# Tuning a nanobody against a DUF503 protein

The target is a DUF503 domain-containing protein from a Syntrophomonadaceae bacterium.

Target sequence: MLILYGTIEIFMPYSNSLKAKRKIVNSLVDRLRKRVNLSISEVDYHDLWQRSLIGFAIVNSNQKELEKYVTYINDTLFNYFSDIEITAFDYDIISIENN

Starting nanobody: QVQLQESGGGLVQAGGSLTLSCAVSGLTDSTRTNGWFRQAPGKEREFVAAIDTVTGFTYYTDSVKGRFTISRDNAKNTVFLQMNSLKPEDTAVYYCAAKDRGTVSPNLKVSDMDYWGQGTQVTVSS

Numbering runs sequentially along each chain, not by an antibody scheme. All structures and binding effects here come from computation, not measurement.

The nanobody lies across a target strand and a neighboring helix. In CDR3, G102 and V104 pair backbone to backbone with target Y91 and F89, while T103 hydrogen-bonds to target D90. In CDR2, D52 hydrogen-bonds to target Y91, and V54, T55 and F57 rest on the helix at E67, V70, T71 and N74. From CDR1, R32 forms a salt bridge with target D92.

Each variant is compared with the parent sequence, the best design up to that point. Mutated residues are always the binder's, and the partners they touch are the target's.

## 1. F57L + N107R

F57 in CDR2 rests on target N74, while N107 in CDR3 has no lasting partner. With both mutations introduced, the predicted affinity rises, and this variant becomes the parent sequence.

L57 keeps N74 and reaches F89, and R107 forms a salt bridge with E9. Binder Y59 picks up I86 and T87, though binder V104 loses its packing on F89. Either the new charge pair or the rearranged packing could account for the gain.

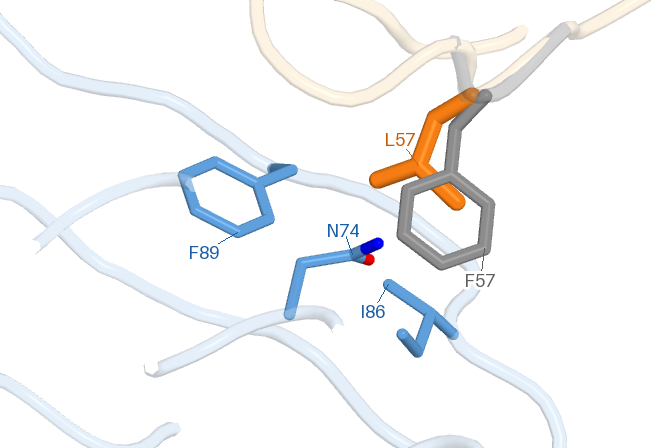
F57L beside target N74, I86 and F89, with the old binder laid onto the new pose, the old side chain gray, the new one orange and target residues blue. Only one of the repeated predictions is pictured each time, with dashes for its possible hydrogen bonds; the text goes by what most predictions agree on, which may be fewer bonds.

## 2. D29E + R101L + S105N + P106I

D29 in CDR1 has no regular partner. In CDR3, R101 pairs with target D90 and D92, S105 lies against A88, and P106 grazes T87. The computed hold on the target is far looser.

No reliable pose emerges. Removing a positive charge from between two aspartates is a plausible cause, though the other mutations may contribute.

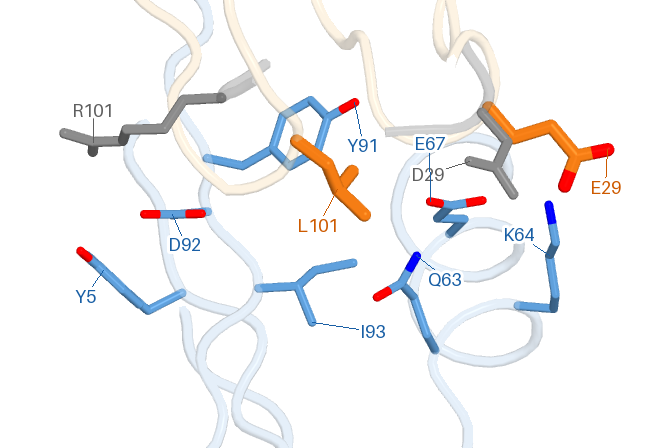
R101L and D29E near target Y5, E67 and D92, with the variant laid onto the earlier pose.

## 3. D52I + V54L + T58A

All three sit in CDR2. D52 hydrogen-bonds to target Y91, V54 touches E67, V70 and Y91 and bonds through its backbone to T71, and T58 has no steady contact. Once these mutations are introduced, the nanobody becomes a tighter binder in the model, and all three carry forward.

I52 packs against F89, L54 stays on E67 and V70, and A58 remains unengaged. Binder R101 gains a hydrogen bond to Y5, while Y59, T103 and S105 shed some packing. Covering the greasy surface between helix and strand probably outweighs the lost hydrogen bonds.

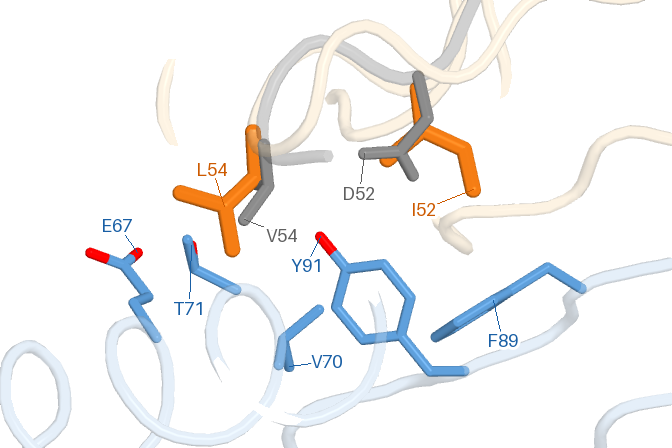
V54L and D52I among target E67, V70, F89 and Y91.

## 4. T55I + D100N + T103S + M113F

T55 in CDR2 rests on target V70 and N74. In CDR3, T103 hydrogen-bonds to D90, while D100 and M113 have no steady partners. With these four introduced, the modelled affinity rises, giving a new parent sequence.

I55 keeps both helix contacts and adds F89, and S103 both bonds to and packs against D90. Binder S105 regains A88, and L57 loses contact with F78. Extra hydrophobic coverage is a likely benefit, but N100 and F113, though still unengaged, could help indirectly.

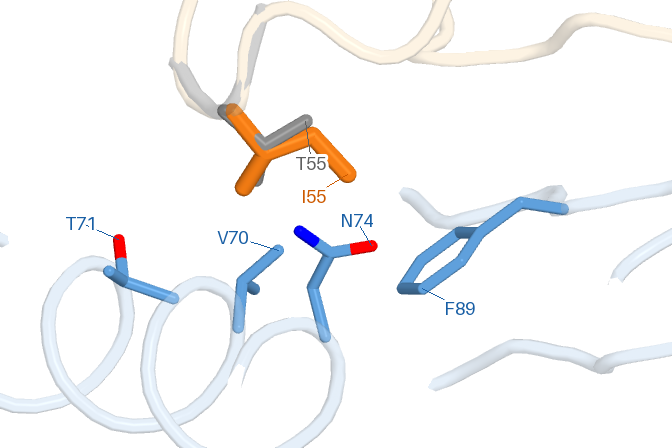
T55I beside target V70, T71, N74 and F89.

## 5. I52L + S105D

I52 packs on target F89, and S105 on A88. The predicted hold on the target loosens sharply.

L52 keeps F89 and adds Y91, and D105 still touches A88, so the contacts do not explain the drop. Aspartate may be costly to bury beside an alanine, or leucine may fit less comfortably than isoleucine.

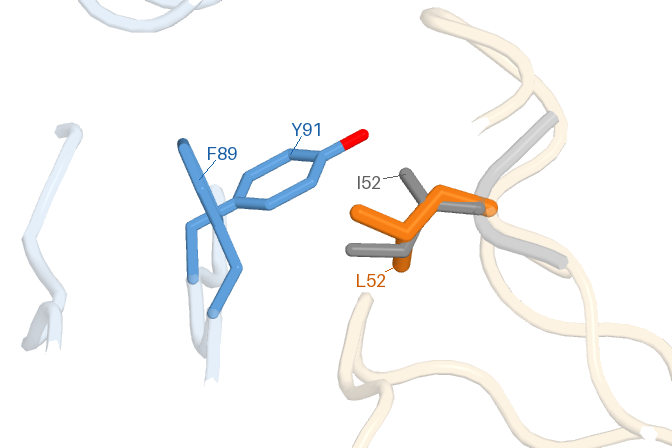
I52L next to target F89 and Y91.

## 6. R32K + L54F + G102E

R32 lies on target Y91 and pairs with D92, L54 touches E67 and V70, and G102 makes a backbone bond to Y91. Once mutated, the nanobody is expected to be a much weaker binder.

The model finds no convincing placement. Glutamate puts bulk and negative charge where glycine approaches an acidic strand, which may disrupt the pairing. Phenylalanine could also crowd the helix.

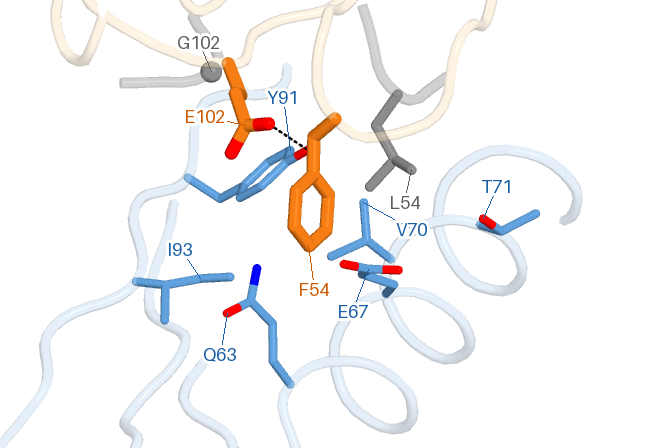
L54F and G102E near target E67, V70 and Y91.

## 7. T31I + K99S

Neither T31 in CDR1 nor K99 in CDR3 engages the target steadily. With both mutations introduced, the predicted affinity holds about steady, and the parent sequence stays.

The new side chains find no partners either. Binder R32 gains I93 and V104 packs on F89, while R101 gives up Y5 and its salt bridge to D90. These shifts may roughly cancel.

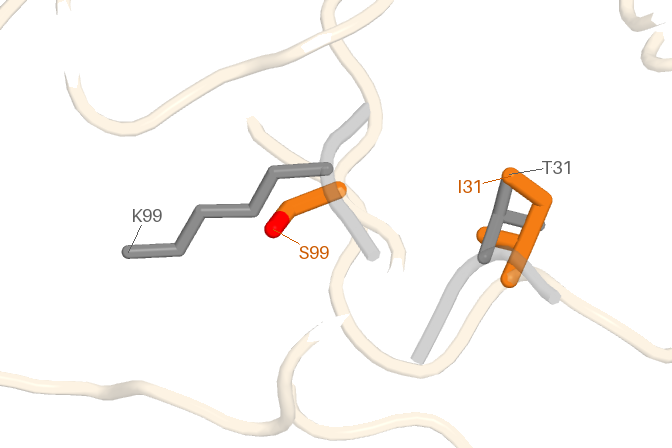
T31I and K99S, with no target residue close enough to draw.

## 8. T31I + N34M

T31 and N34, both in CDR1, lack lasting target contacts. The modelled hold is neither appreciably tighter nor looser, so neither mutation is kept.

I31 and M34 also stay clear of the target. Added hydrophobicity seems to offer little where there is nothing to cover.

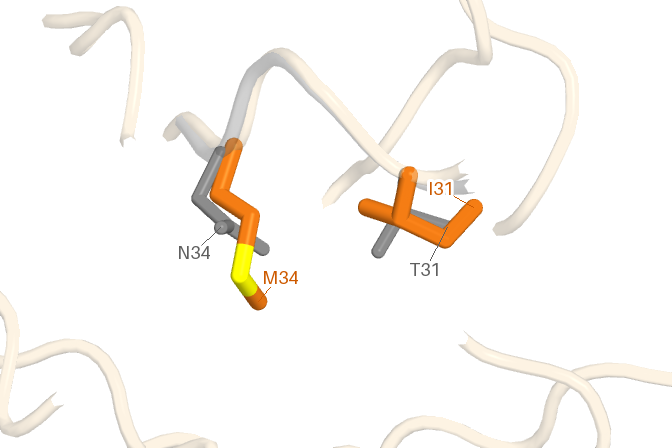
T31I and N34M, with no target residue in drawing range.

## 9. L54M + L57I + Y59F + S103D

L54 sits on target E67 and V70, L57 touches F89, Y59 brushes T87, and S103 hydrogen-bonds to D90. Once these mutations are in, the nanobody becomes a far weaker binder by prediction.

No pose is dependable. The clearest suspect is S103D, which replaces a hydroxyl donor with a carboxylate that should repel D90, although the reshaped CDR2 may also matter.

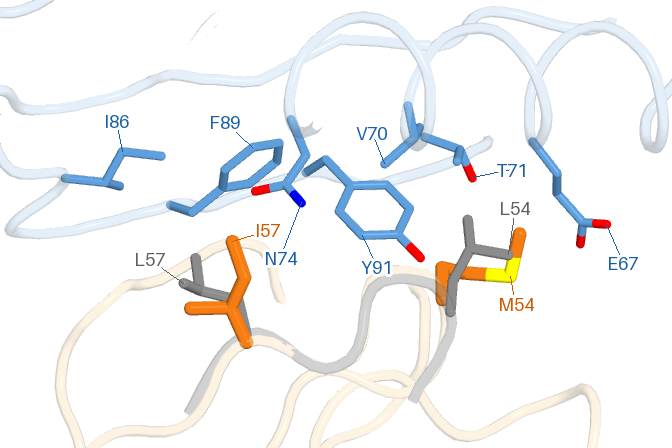
L54M and L57I near target E67, V70, N74 and F89, with the variant laid onto the earlier pose.

## 10. R32Y + I52V + Y59H + R107K

R32 contacts target Y91 and D92, I52 packs on F89, Y59 skims T87, and R107 pairs with E9. With these mutations introduced, the computed affinity falls steeply.

The binder's position becomes uncertain. Tyrosine cannot form the D92 salt bridge, valine offers F89 less surface, and lysine has a shorter reach toward E9. The losses may add up.

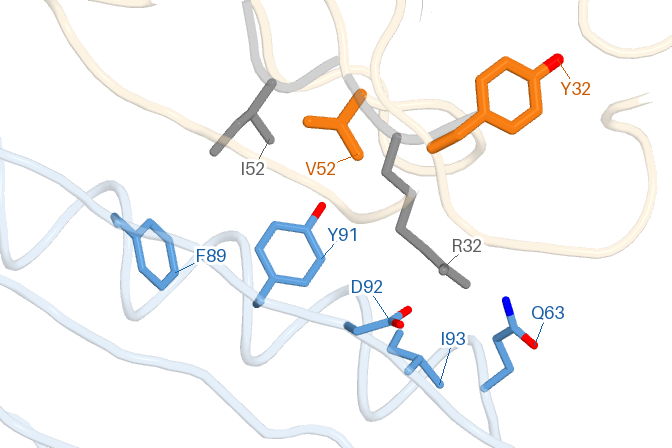
R32Y and I52V near target F89, Y91 and D92.

## 11. L57M + R101Y + G102Y

L57 touches target F89, R101 engages Y5, D90 and D92, and G102 pairs with the Y91 backbone. The expected hold on the target is much looser.

The complex has no trustworthy pose. Adjacent tyrosines remove the charge facing the aspartates and probably crowd the close approach of the two backbones.

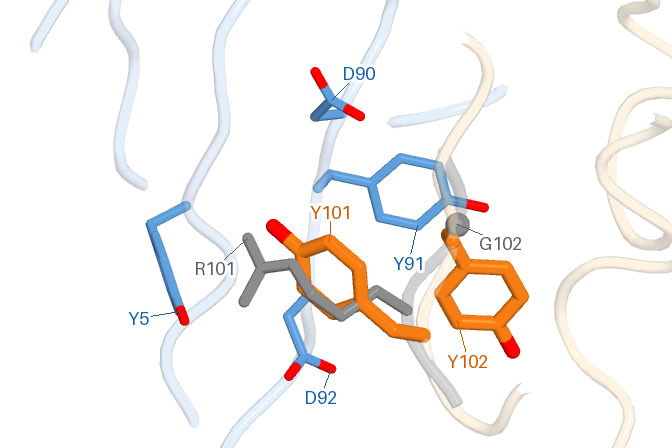
R101Y and G102Y beside target Y5, D90, Y91 and D92.

## 12. N34M + I52N + L54I + S103T

N34 has no steady partner, I52 packs on target F89, L54 on E67 and V70, and S103 bonds to D90. Once these are introduced, the nanobody is predicted to bind far more weakly.

The model cannot place it with confidence. M34 and T103 were each tolerated earlier, which points toward CDR2. Asparagine is a poor partner for F89, and isoleucine at 54 may pack differently on the helix.

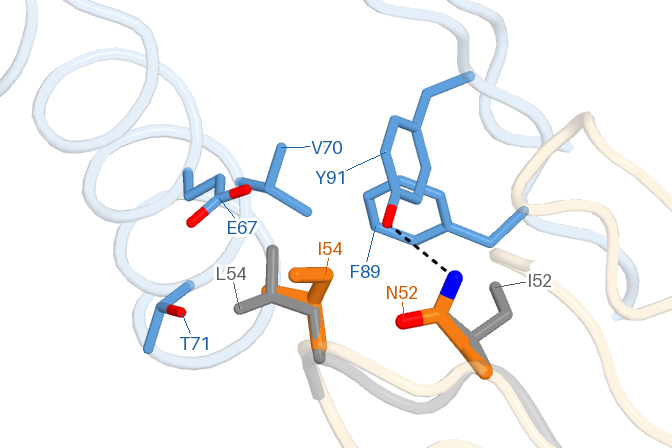
L54I and I52N near target E67, V70, F89 and Y91.

## 13. R32L + Y59F + G102D + R107Q

R32 and R107 form salt bridges with target D92 and E9, Y59 lightly touches T87, and G102 bonds to the Y91 backbone. With these four introduced, the modelled affinity drops heavily.

No credible pose remains. Removing two arginines and adding an aspartate probably sets the binder's charge against this acidic surface.

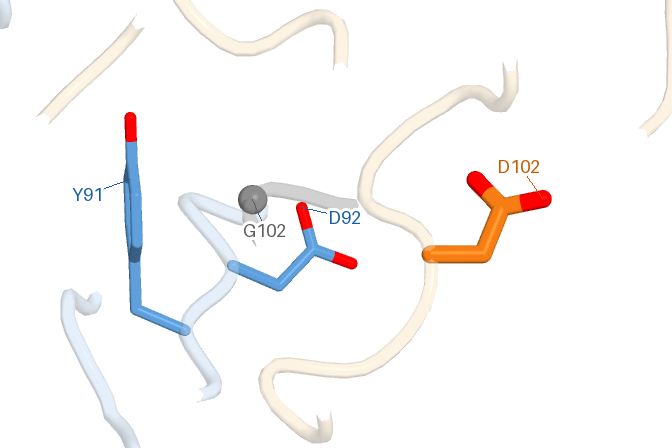
G102D beside target Y91 and D92, with the variant laid onto the earlier pose.

## 14. S105V + P106D

S105 rests on target A88, and P106 only just reaches T87. The computed hold becomes far looser.

V105 still packs on A88, but D106 finds no steady partner, and binder R107 loses its salt bridge with E9. Proline may hold the loop in a shape that presents this arginine, though valine could also disturb it.

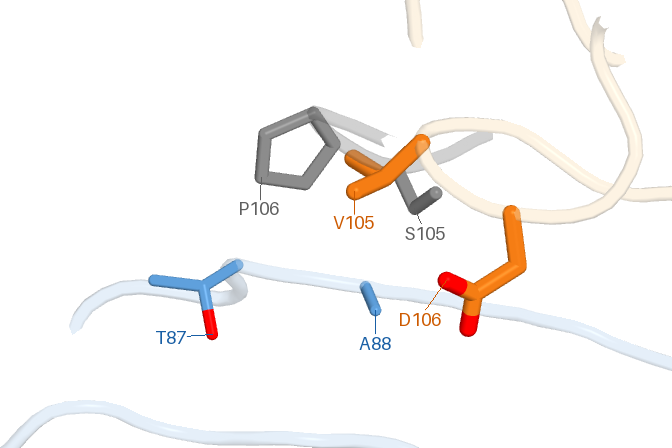
S105V and P106D beside target T87 and A88.

## 15. R32F + L54W + I55Q + R101M

R32 contacts target Y91 and D92, and R101 contacts Y5, D90 and D92. L54 touches E67 and V70, while I55 spans V70, N74 and F89. Once mutated, the nanobody becomes a much weaker binder in the model.

No well-defined pose is found. Both arginines serving the aspartates are gone, and the hydrophobic cluster gains a bulky ring and a polar amide. Any of these could be damaging.

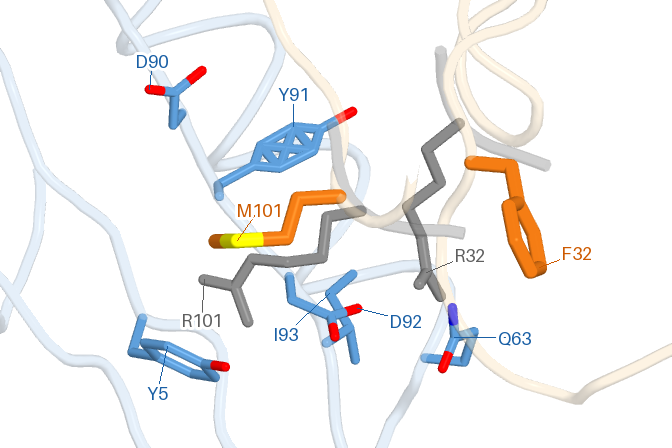
R101M and R32F near target Y5, D90, Y91 and D92.

## 16. L57F + R101K + S103Y

L57 packs on target F89, R101 engages Y5, D90 and D92, and S103 hydrogen-bonds to D90. With these mutations introduced, the predicted affinity falls sharply.

F57 touches F78, I86 and F89. K101 keeps the D90 salt bridge but loses the one to D92 and the contact with Y5, and Y103 lies on D90 without bonding to it. The extra packing apparently cannot make up for the thinner polar network.

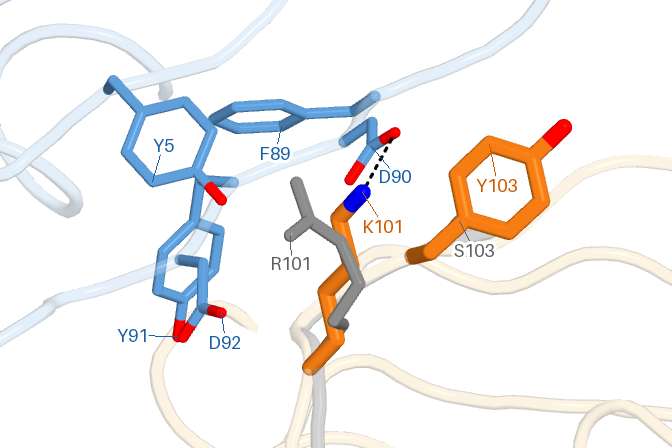
R101K and S103Y beside target Y5, D90 and D92.

## What this target wants

The best design is variant 4, which carries D52I + V54L + T55I + F57L + T58A + D100N + T103S + N107R + M113F. It is predicted to bind far more tightly than the starting nanobody, with a confidently modelled interface.

Final sequence: QVQLQESGGGLVQAGGSLTLSCAVSGLTDSTRTNGWFRQAPGKEREFVAAIITLIGLAYYTDSVKGRFTISRDNAKNTVFLQMNSLKPEDTAVYYCAAKNRGSVSPRLKVSDFDYWGQGTQVTVSS

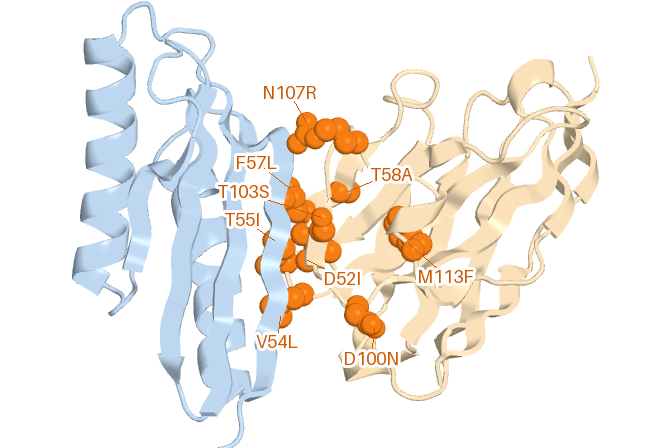
The final complex, with the target pale blue, the binder pale orange and side chains that differ from the start as orange spheres.

Because mutations came in groups, preferences at single positions are inferences. The predictions favor medium-sized aliphatic side chains in CDR2: I52, I55 and L57 around target F89, with L54 and I55 on the helix at E67, V70 and N74.

Along the strand, they favor backbone pairing through binder G102 and V104, a small hydroxyl side chain at 103 for target D90, and S105 against A88, followed by P106. Arginine is the preferred partner for the target's acids, with binder R32 on D92, R101 on D90, D92 and Y5, and R107 on E9.

The predictions argue against replacing those arginines, even with lysine, against any side chain at 102, and against acidic residues at 103, 105 or 106. Variants with polar residues in the CDR2 cluster or large rings at 54 also fare poorly, and hydrophobic residues at 31 and 34, away from the target, bring no clear predicted gain.